Recognition of a YlxR domain-containing protein by an antibody Fv

The target, a YlxR domain-containing protein or one domain of it, had the sequence: MVRRALPERTCVGCRSRAPARELLRIVAVGDGAGHSLRPDPTRRLPGRGAHVHPDPACFAQAVRRRAFGRALRVTGVPDHGELAKHLDAPTTTSGQPDRTRVASKVGRPT

The starting antibody Fv had the sequence: VH: QVQLQQPGSELVRPGASVKLSCKASGYSLLIKYQHWVKQRPGQGLEWIGNIFPLFGIINYNEKFKRKATLTVDTSSNTAYMELSSLTSEDSAVYFCTVRGLAYWGQGTSVTVSS VL: DVVMTQTPLSLPVSLGDQASISCRSSQSLLDYYGTNDLHWYLQKPGQSPKLLIYKASNRFSGVPDRFSGSGSGTDFTLKISRVEAEDLGVYFCSQDLQIPYTFGGGTKLEIK

Modelled complex:
Amino acid sequence: MVRRALPERTCVGCRSRAPARELLRIVAVGDGAGHSLRPDPTRRLPGRGAHVHPDPACFAQAVRRRAFGRALRVTGVPDHGELAKHLDAPTTTSGQPDRTRVASKVGRPT
Amino acid sequence: QVQLQQPGSELVRPGASVKLSCKASGYSLLIKYQHWVKQRPGQGLEWIGNIFPLFGIINYNEKFKRKATLTVDTSSNTAYMELSSLTSEDSAVYFCTVRGLAYWGQGTSVTVSS
Amino acid sequence: DVVMTQTPLSLPVSLGDQASISCRSSQSLLDYYGTNDLHWYLQKPGQSPKLLIYKASNRFSGVPDRFSGSGSGTDFTLKISRVEAEDLGVYFCSQDLQIPYTFGGGTKLEIK
């Protein structure tokens, strides 16, 4: 019997695999006119997810390579406004993106 | 530890421009909004706008979009706000702030003197 | 623009009193996640604002537990259970749900 503690996902920035709890899950949401990236820190939102380390280097690589749109299979350049607000939120810890909301349930596979 | 360093005061003439600086230390502004807030004496707080360098997002309060220009130099981790065509209405303290307005600089007091 | 209305404008107290400050928004501050984008600040004379409460009810780091925030949607309250001298100053609520971000007009907490 294989014991599996947590699923792994590929970071779309650095392309390394990591446990899902170490990555921010992002989904695309659309309104017919275009798509937005929606952060899913509790990994509860339905649909295809893209995963990224919550650090500047991985975000920069993902943006430079247009990796979010490709991983989420959306056309055009998605709106980053919700993601930007999420990265800016106050936290009770250091200046890092919020990693304290690790869901206890397995995230959705992509 | 997040720190935002602003010069204490600027004395400028009407009609001129001034470029205010805000040097961040303790983390990178690349993936953060840098916000600017105005406070005139005896008045409340007014949000001027913000800039998110990684995504190329700049938002202005409509009231300030013809007054203020926001930039960030990510290599020096410093945010700038240029105020143009200064009048006495621009005399105020200008704060830079980050992390959803959780961390604030000490503010730069701008005095426009005729 | 979302209008933020604070009451009272001035709140005279004696040290040790309870204090309560109201903030009302012109529209709901609930975001998609069901959290309120409403924040509370204290500004002491000659200082920058300091964050006290974020997302309506969460105390920021280093904020004493005598401060508490409550409310949802459009109606929010900041409470101080026992006012100390260091609590005197001007309190602001703010919203960052919609651009432009807006602040309440302030409530001055002062000794009567």
């Amino acid at each position: 019997m294989v014991r599996r503690a947590l699923p792994e996902r590929t970071c779309v920035g650095c392309r390394s695999r990591a446990p899902a709890r170490e990555l921010l899950r992002i989904v695309a949401v659309g309104d017919g006119a275009g798509h937005s990236l929606r952060p899913d820190p509790t990994r509860r939102l339905p649909g295809r997810g893209a995963h990224v380390h919550p650090d500047p280097a991985c975000f920069a690589q993902a943006v430079r390579r247009r990796a979010f749109g490709r991983a989420l299979r959306v056309t055009g350049v998605p709106d980053h406004g919700e993601l930007a607000k999420h990265l800016d939120a106050p936290t009770t810890t250091s200046g890092q993106p919020d990693r304290t909301r690790v869901a206890s349930k397995v995230g959705r596979p992509t | 530890q997040v720190q935002l360093q602003q010069p204490g005061s600027e004395l400028v003439r009407p009609g001129a421009s001034v470029k205010l600086s805000c040097k961040a230390s303790g983390y990178s502004l690349l993936i953060k909004y840098q916000h600017w807030v105005k406070q005139r004496p005896g008045q409340g707080l007014e949000w001027i706008g913000n800039i998110f360098p990684l995504f190329g997002i700049i938002n202005y309060n409509e009231k300030f979009k013809r007054k203020a220009t926001l930039t960030v130099d990510t290599s020096s981790n410093t945010a700038y706000m240029e105020l143009s065509s200064l009048t006495s209405e621009d005399s105020a303290v200008y704060f830079c702030t980050v992390r959803g307005l959780a961390y604030w600089g000490q503010g730069t007091s701008v005095t426009v003197s005729s | 623009d979302v209008v933020m209305t604070q009451t009272p404008l001035s709140l005279p107290v004696s040290l040790g009193d309870q204090a309560s400050i109201s903030c009302r928004s012109s529209q709901s501050l609930l975001d998609y996640y069901g959290t309120n984008d409403l924040h509370w600040y204290l500004q002491k004379p000659g200082q920058s604002p300091k964050l006290l409460i974020y997302k309506a009810s969460n105390r920021f780091s280093g904020v004493p537990d005598r401060f508490s925030g409550s409310g949802s949607g459009t109606d929010f309250t900041l409470k101080i259970s026992r006012v100390e001298a260091e609590d005197l100053g001007v309190y602001f609520c703010s919203q960052d749900l919609q651009i432009p971000y807006t602040f309440g007009g302030g409530t001055k907490l002062e000794i009567k």

The site centered on two target helices, one bearing P56, F59, A60 and V63, the other running from H80 to D88 and leading into a loop at A89. Heavy-chain CDR-H2 covered their largely nonpolar surface, CDR-H1 and CDR-H3 converged on D88, and the light chain reached R38, K85 and P90. All structures and changes in binding were computational predictions, and none was checked by measurement.

Antibody residues carry the prefix H: (heavy) or L: (light) and are numbered sequentially along each chain, while target residues have no prefix. Each mutant was compared with the parent sequence, the best design up to that point.

The mutant combining H:F55R and L:Y32F was predicted to weaken binding greatly and was discarded. In CDR-H2, H:F55 had lain against V63, H80, L83, A84 and L87, whereas arginine reached only V63 and H80 in a shifted pose. L:F32 retained the tyrosine's packing on R38 and L45. Placing a charge on a nonpolar patch was the likelier fault, although the mutations were not separated.

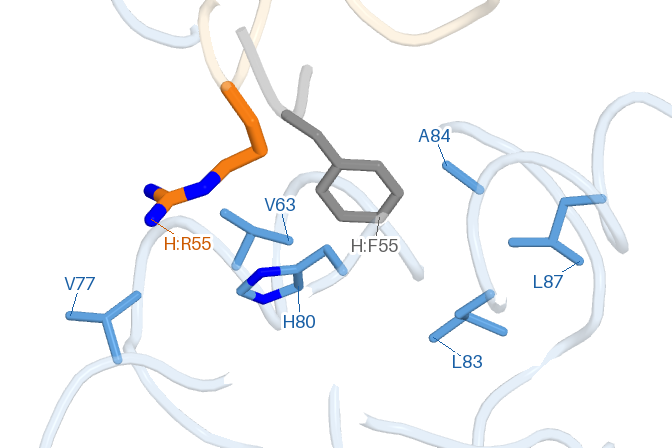
H:F55R beside V63, H80, L83, A84 and L87, with the old side chain gray, the new one orange and target residues blue. Dashes in these pictures mark polar contacts in a single prediction; the text goes by what most predictions agree on, which may be fewer bonds.

Together, H:I31F, H:R99M and L:Y32S were predicted to weaken binding. Phenylalanine in CDR-H1 packed on P56, as isoleucine had. Methionine in CDR-H3 kept the backbone hydrogen bond to D88 but lost the arginine's bond to T91, and the small serine gave up the packing on R38 and L45. The pose moved, and no single cause could be assigned.

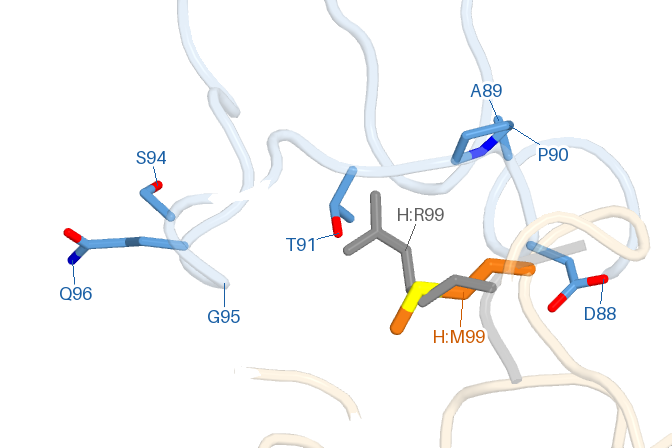
H:R99M near D88, A89, P90 and T91.

Weaker binding was also predicted for H:I31E with H:Y33F and H:I57P. Glutamate still met P56, though a carboxylate is a poor partner for a proline ring. H:F33 packed on A84 and D88 like the tyrosine, but its backbone no longer bonded to D88, and proline in CDR-H2 only grazed H80, where isoleucine had packed. As the pose changed, neighboring CDR-H2 residues lost contact with F59, L83 and L87.

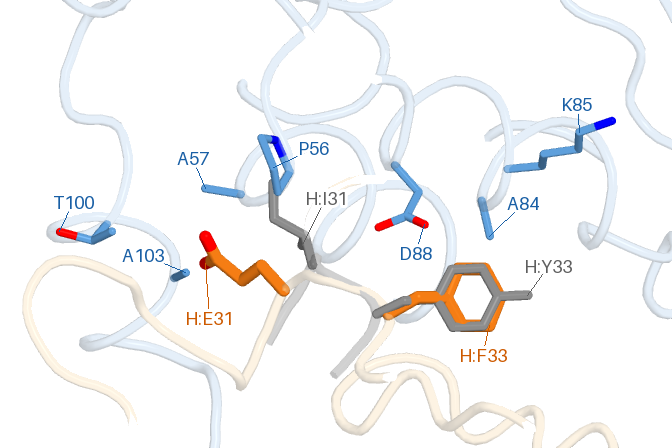
H:Y33F and H:I31E with P56, A84, K85 and D88.

For H:L54M, H:F55V and H:G100Y, the prediction was a severe weakening of binding. Methionine exchanged the leucine's contacts with F59 and V63 for R64, keeping A60, and valine reached only V63. H:G100 had bonded to D88 through its backbone. Tyrosine instead packed against A84, K85, D88 and A89, and the bonds from H:Y33 and H:H35 to D88 also disappeared. Its bulk may have displaced the antibody from the aspartate.

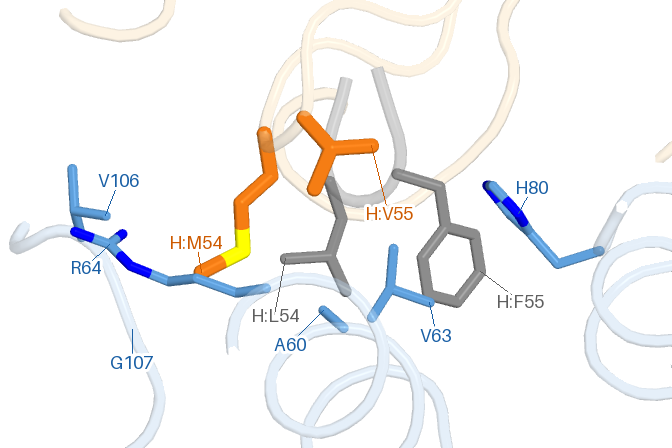
H:F55V and H:L54M near A60, V63, R64 and H80, with the parent superposed on the mutant's pose.

The combination of H:Y33R, H:F55L and H:I57R was predicted to weaken binding. The arginines formed salt bridges, H:R33 with D88 and H:R57 with D79, in place of packing on A84 and H80. However, H:H35 and H:R99 lost their bonds to D88, and leucine, though nonpolar, fell short of L83, A84 and L87. The new charge pairs apparently could not repay these losses.

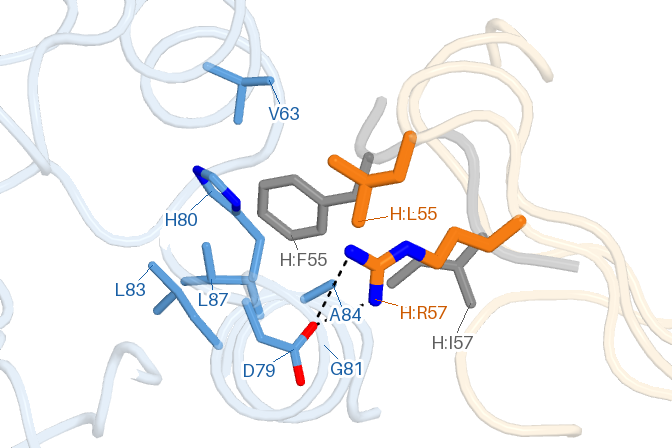
H:F55L and H:I57R among V63, D79, H80, L83, A84 and L87.

Introducing H:A102Y, L:Y32E and L:Y54F was predicted to strengthen binding, and this mutant became the parent sequence. None of the new side chains held a steady contact, although H:A102 in CDR-H3 had brushed P90, L:Y32 in CDR-L1 had packed on R38 and L45, and the framework residue L:Y54 had packed on P90 and T92. In the altered pose, CDR-H1 gained packing on P56, L87 and D88, while other contacts, including the H:H35 bond to D88, were lost. These exchanges did not clearly explain the gain.

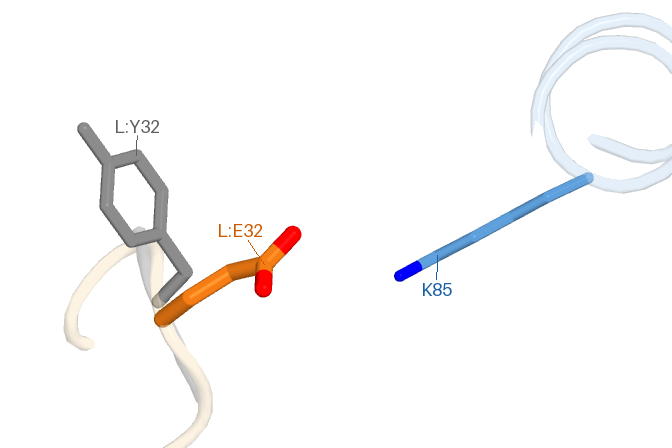
L:Y32E and K85, with the parent superposed on the mutant's pose.

H:Y33H, L:Y33D and L:T35R together were predicted to weaken binding sharply. Histidine preserved the tyrosine's contacts, added a hydrogen bond to D88 and reached V106 and G107. In CDR-L1, aspartate formed a salt bridge with R101 where tyrosine had only skimmed K105 and V106, and position L:35 had no steady partner before or after. The pose shifted, but the added contacts gave no account of the decline.

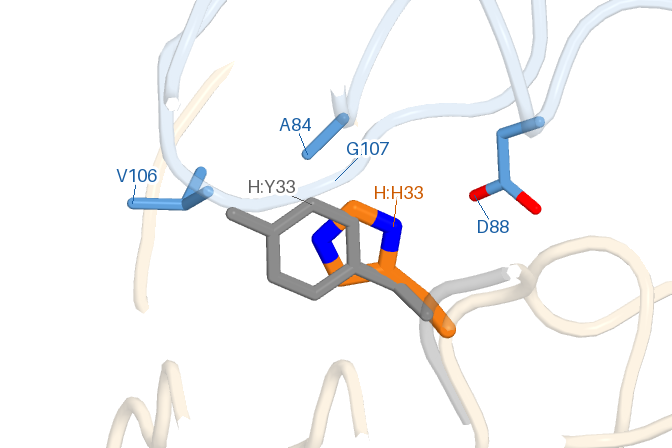
H:Y33H with A84, D88, V106 and G107.

The single mutation H:S28G was predicted to strengthen binding and was carried forward. This CDR-H1 serine had only lightly touched P56, and glycine made no lasting contact. The benefit may have come from the wider range of backbone conformations open to glycine, since no new interaction accounted for it.

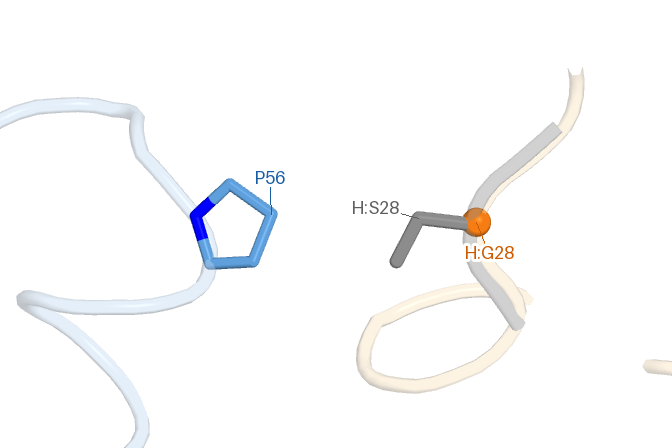
H:S28G near P56.

A large loss in binding was predicted for H:Y33F with L:D37N and L:F54Y. No reliable pose emerged, so the new contacts were unknown. In the parent sequence only H:Y33, lying on A84 and D88, had steadily engaged the target among the mutated residues, which made the removal of its hydroxyl a suspect without proving it responsible.

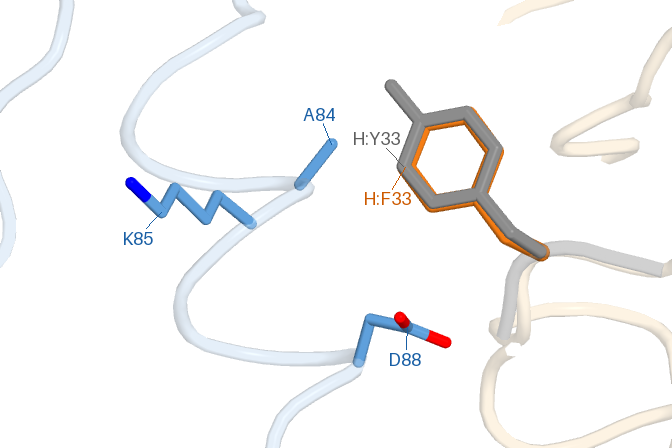
H:Y33F near A84, K85 and D88, with the mutant superposed on the parent's pose.

H:Y33V, H:L54T and L:N58T were likewise predicted to weaken binding greatly, again without a dependable pose. Valine removed the ring that had covered A84 and D88, and threonine put a shorter, polar side chain where H:L54 had packed on F59 and V63. L:N58 in CDR-L2 had held no steady contact, so the heavy-chain mutations were the more plausible causes.

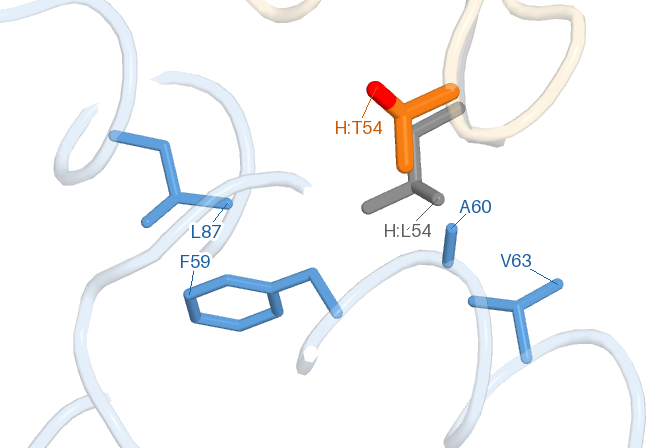
H:L54T near F59, A60, V63 and L87, with the mutant superposed on the parent's pose.

On its own, the reversion L:F54Y was predicted to leave binding essentially unchanged, and the parent sequence was retained. Neither ring engaged the target steadily in this pose. The result suggested that this hydroxyl had little to do with either the earlier gain involving L:Y54F or the loss when L:F54Y accompanied H:Y33F and L:D37N.

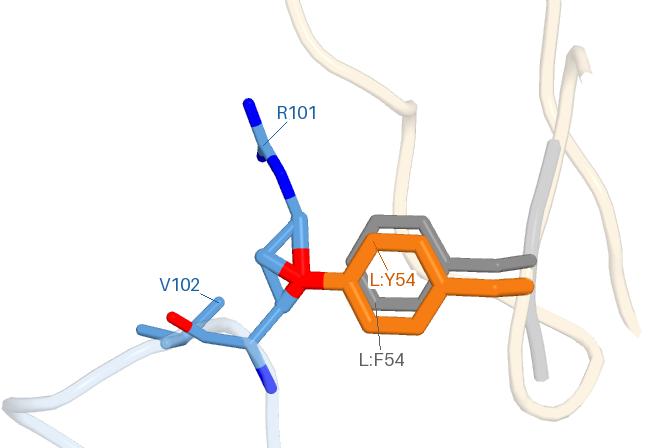
L:F54Y near R101 and V102.

Pairing H:R99V with L:A56D was predicted to weaken binding. Valine packed on P90, which arginine by then only grazed, and position L:56 in CDR-L2 lacked a steady contact with either side chain. The pose moved. The contacts did not explain the loss, but extra nonpolar packing at H:99 was evidently not enough to improve this mutant.

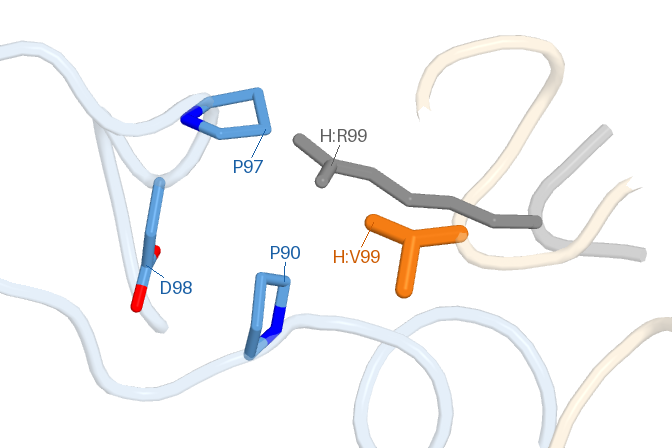
H:R99V with P90, P97 and D98.

Binding was predicted to strengthen with H:R99N and the reversion H:Y102A, and both entered the parent sequence. In place of the arginine's slight contact with P90, asparagine hydrogen-bonded to the backbone of D88 and A89, while its own backbone bonded to D88. A short amide suits exposed peptide groups at a helix end, and neither methionine nor valine could have supplied such side-chain bonds. Alanine brushed P90, where tyrosine had made no steady contact.

The pose also changed. CDR-H1 gave up some contacts with L87, D88 and A89, but H:I31 reached D55, H:Y27 packed on R101, and H:G28 formed a backbone-to-backbone bond with R101. The asparagine offered an attractive explanation for the gain, though it was not tested alone.

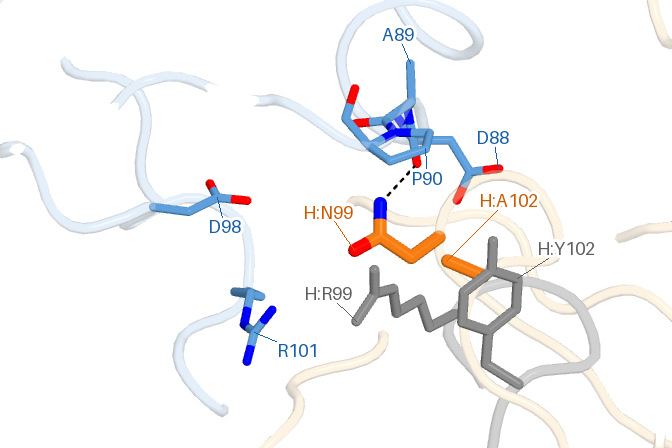
H:R99N and H:Y102A with D88, A89, P90, D98 and R101.

The mutations H:L30Q and L:F60N were predicted to weaken binding markedly. H:L30 in CDR-H1 had packed on P56 and V106, and glutamine held neither. Asparagine in CDR-L2 lost the phenylalanine's slight contact with P90. The contacts of H:Y27 and H:G28 with R101 and of H:I31 with D55 vanished too, suggesting that the nonpolar leucine had helped to seat its loop.

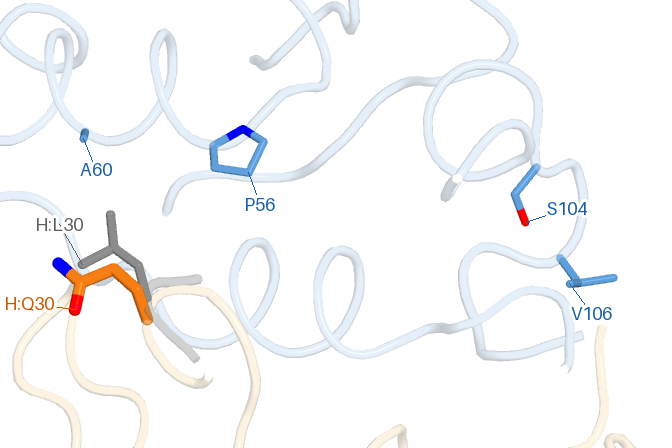
H:L30Q near P56, A60, S104 and V106.

For H:L54W with L:F60G, binding was predicted to be much weaker. Leucine had fitted against F59, A60 and V63, but the larger tryptophan kept only V63, and glycine lost the light touch on P90. In the shifted pose CDR-H1 again let go of R101. A poor fit of the indole was plausible, although this mutant and the preceding one both lacked L:F60, whose contribution remained unresolved.

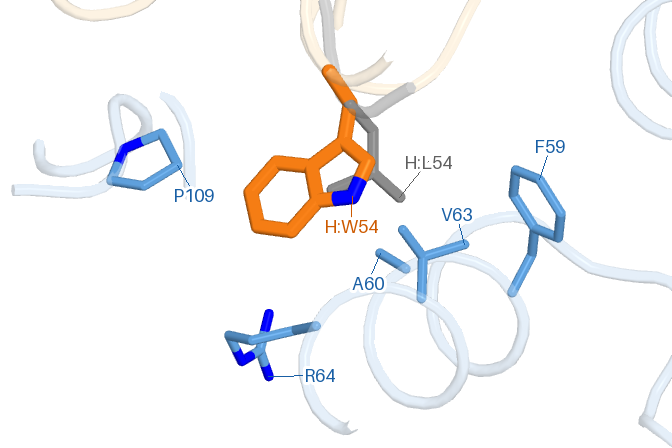
H:L54W beside F59, A60, V63 and R64.

No appreciable change in binding was predicted for H:I57L, which was not adopted. Leucine packed on H80 just as isoleucine had, indicating that this contact tolerated a differently branched side chain of the same size.

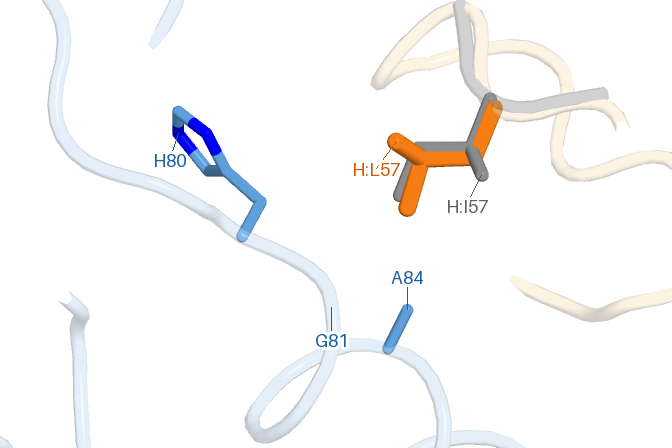
H:I57L with H80, G81 and A84.

H:G100D alone was predicted to weaken binding drastically. The glycine backbone had hydrogen-bonded to D88, and with aspartate no trustworthy pose was obtained. A carboxylate here would probably both crowd and repel D88. Together with the earlier tyrosine mutant, this suggested that the close approach left little room for a side chain.

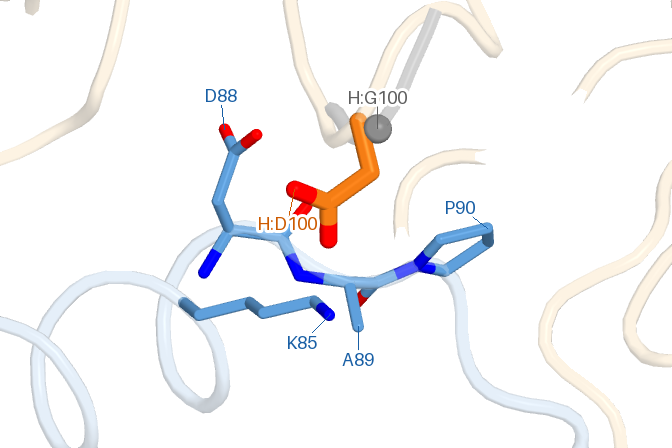
H:G100D near K85, D88, A89 and P90, with the mutant superposed on the parent's pose.

Combining H:Y27F, H:Y33R and L:D96N was predicted to weaken binding substantially. Phenylalanine lost the tyrosine's packing on R101, while asparagine in CDR-L3 preserved the backbone bond to K85. Arginine again formed a salt bridge with D88, at the expense of the tyrosine's packing on A84 and backbone bond to D88. As the pose moved, H:G28, H:L30 and H:I31 also lost contacts, pointing to a general loosening of CDR-H1.

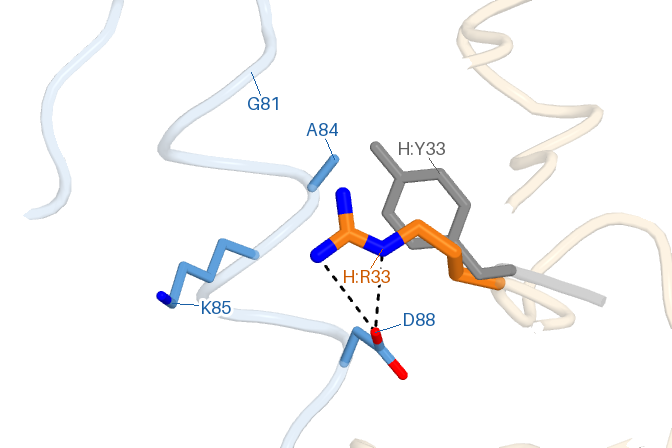
H:Y33R with G81, A84, K85 and D88.

The best design overall was therefore the parent sequence established by H:R99N and H:Y102A. It differed from the start by H:S28G, H:R99N, L:Y32E and L:Y54F, had a confidently modelled interface, and was predicted to bind far more strongly.

Its sequence was: VH: QVQLQQPGSELVRPGASVKLSCKASGYGLLIKYQHWVKQRPGQGLEWIGNIFPLFGIINYNEKFKRKATLTVDTSSNTAYMELSSLTSEDSAVYFCTVNGLAYWGQGTSVTVSS VL: DVVMTQTPLSLPVSLGDQASISCRSSQSLLDEYGTNDLHWYLQKPGQSPKLLIFKASNRFSGVPDRFSGSGSGTDFTLKISRVEAEDLGVYFCSQDLQIPYTFGGGTKLEIK

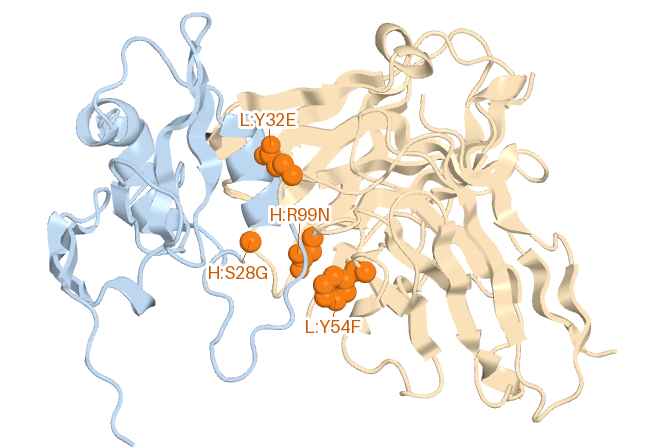
The whole final complex, with the target pale blue, the antibody pale orange and side chains that differ from the start as orange spheres.

The predictions favored a binder that surrounded D88 with hydrogen bonds, from H:H35 and the backbones of H:Y33, H:N99 and H:G100, with the asparagine's amide bonding to the end of the helix. They favored glycine at H:100 and tyrosine at H:33, where every replacement, always accompanied by other mutations, fared worse. On the nonpolar helical surface they favored leucine at H:54 and phenylalanine at H:52 and H:55, with isoleucine or leucine at H:57 against H80.

The favored CDR-H1 had glycine at H:28 and tyrosine at H:27 beside R101, nonpolar H:L30 and H:I31 on P56, and H:K32 bonding to L87 and T100 and pairing with D98. In the light chain, L:D37 and L:D96 held K85, L:Y33 met R38 and E82, and L:F54 lay on P90 through T92. L:E32 sat near the like-charged E82, so its presence did not establish a preference for acid there.

The predictions argued against bulk or negative charge at H:100, against smaller or charged side chains at H:55, against reshaping H:54 or making H:30 polar, and against acquiring salt bridges at the cost of the packing and hydrogen bonds around D88.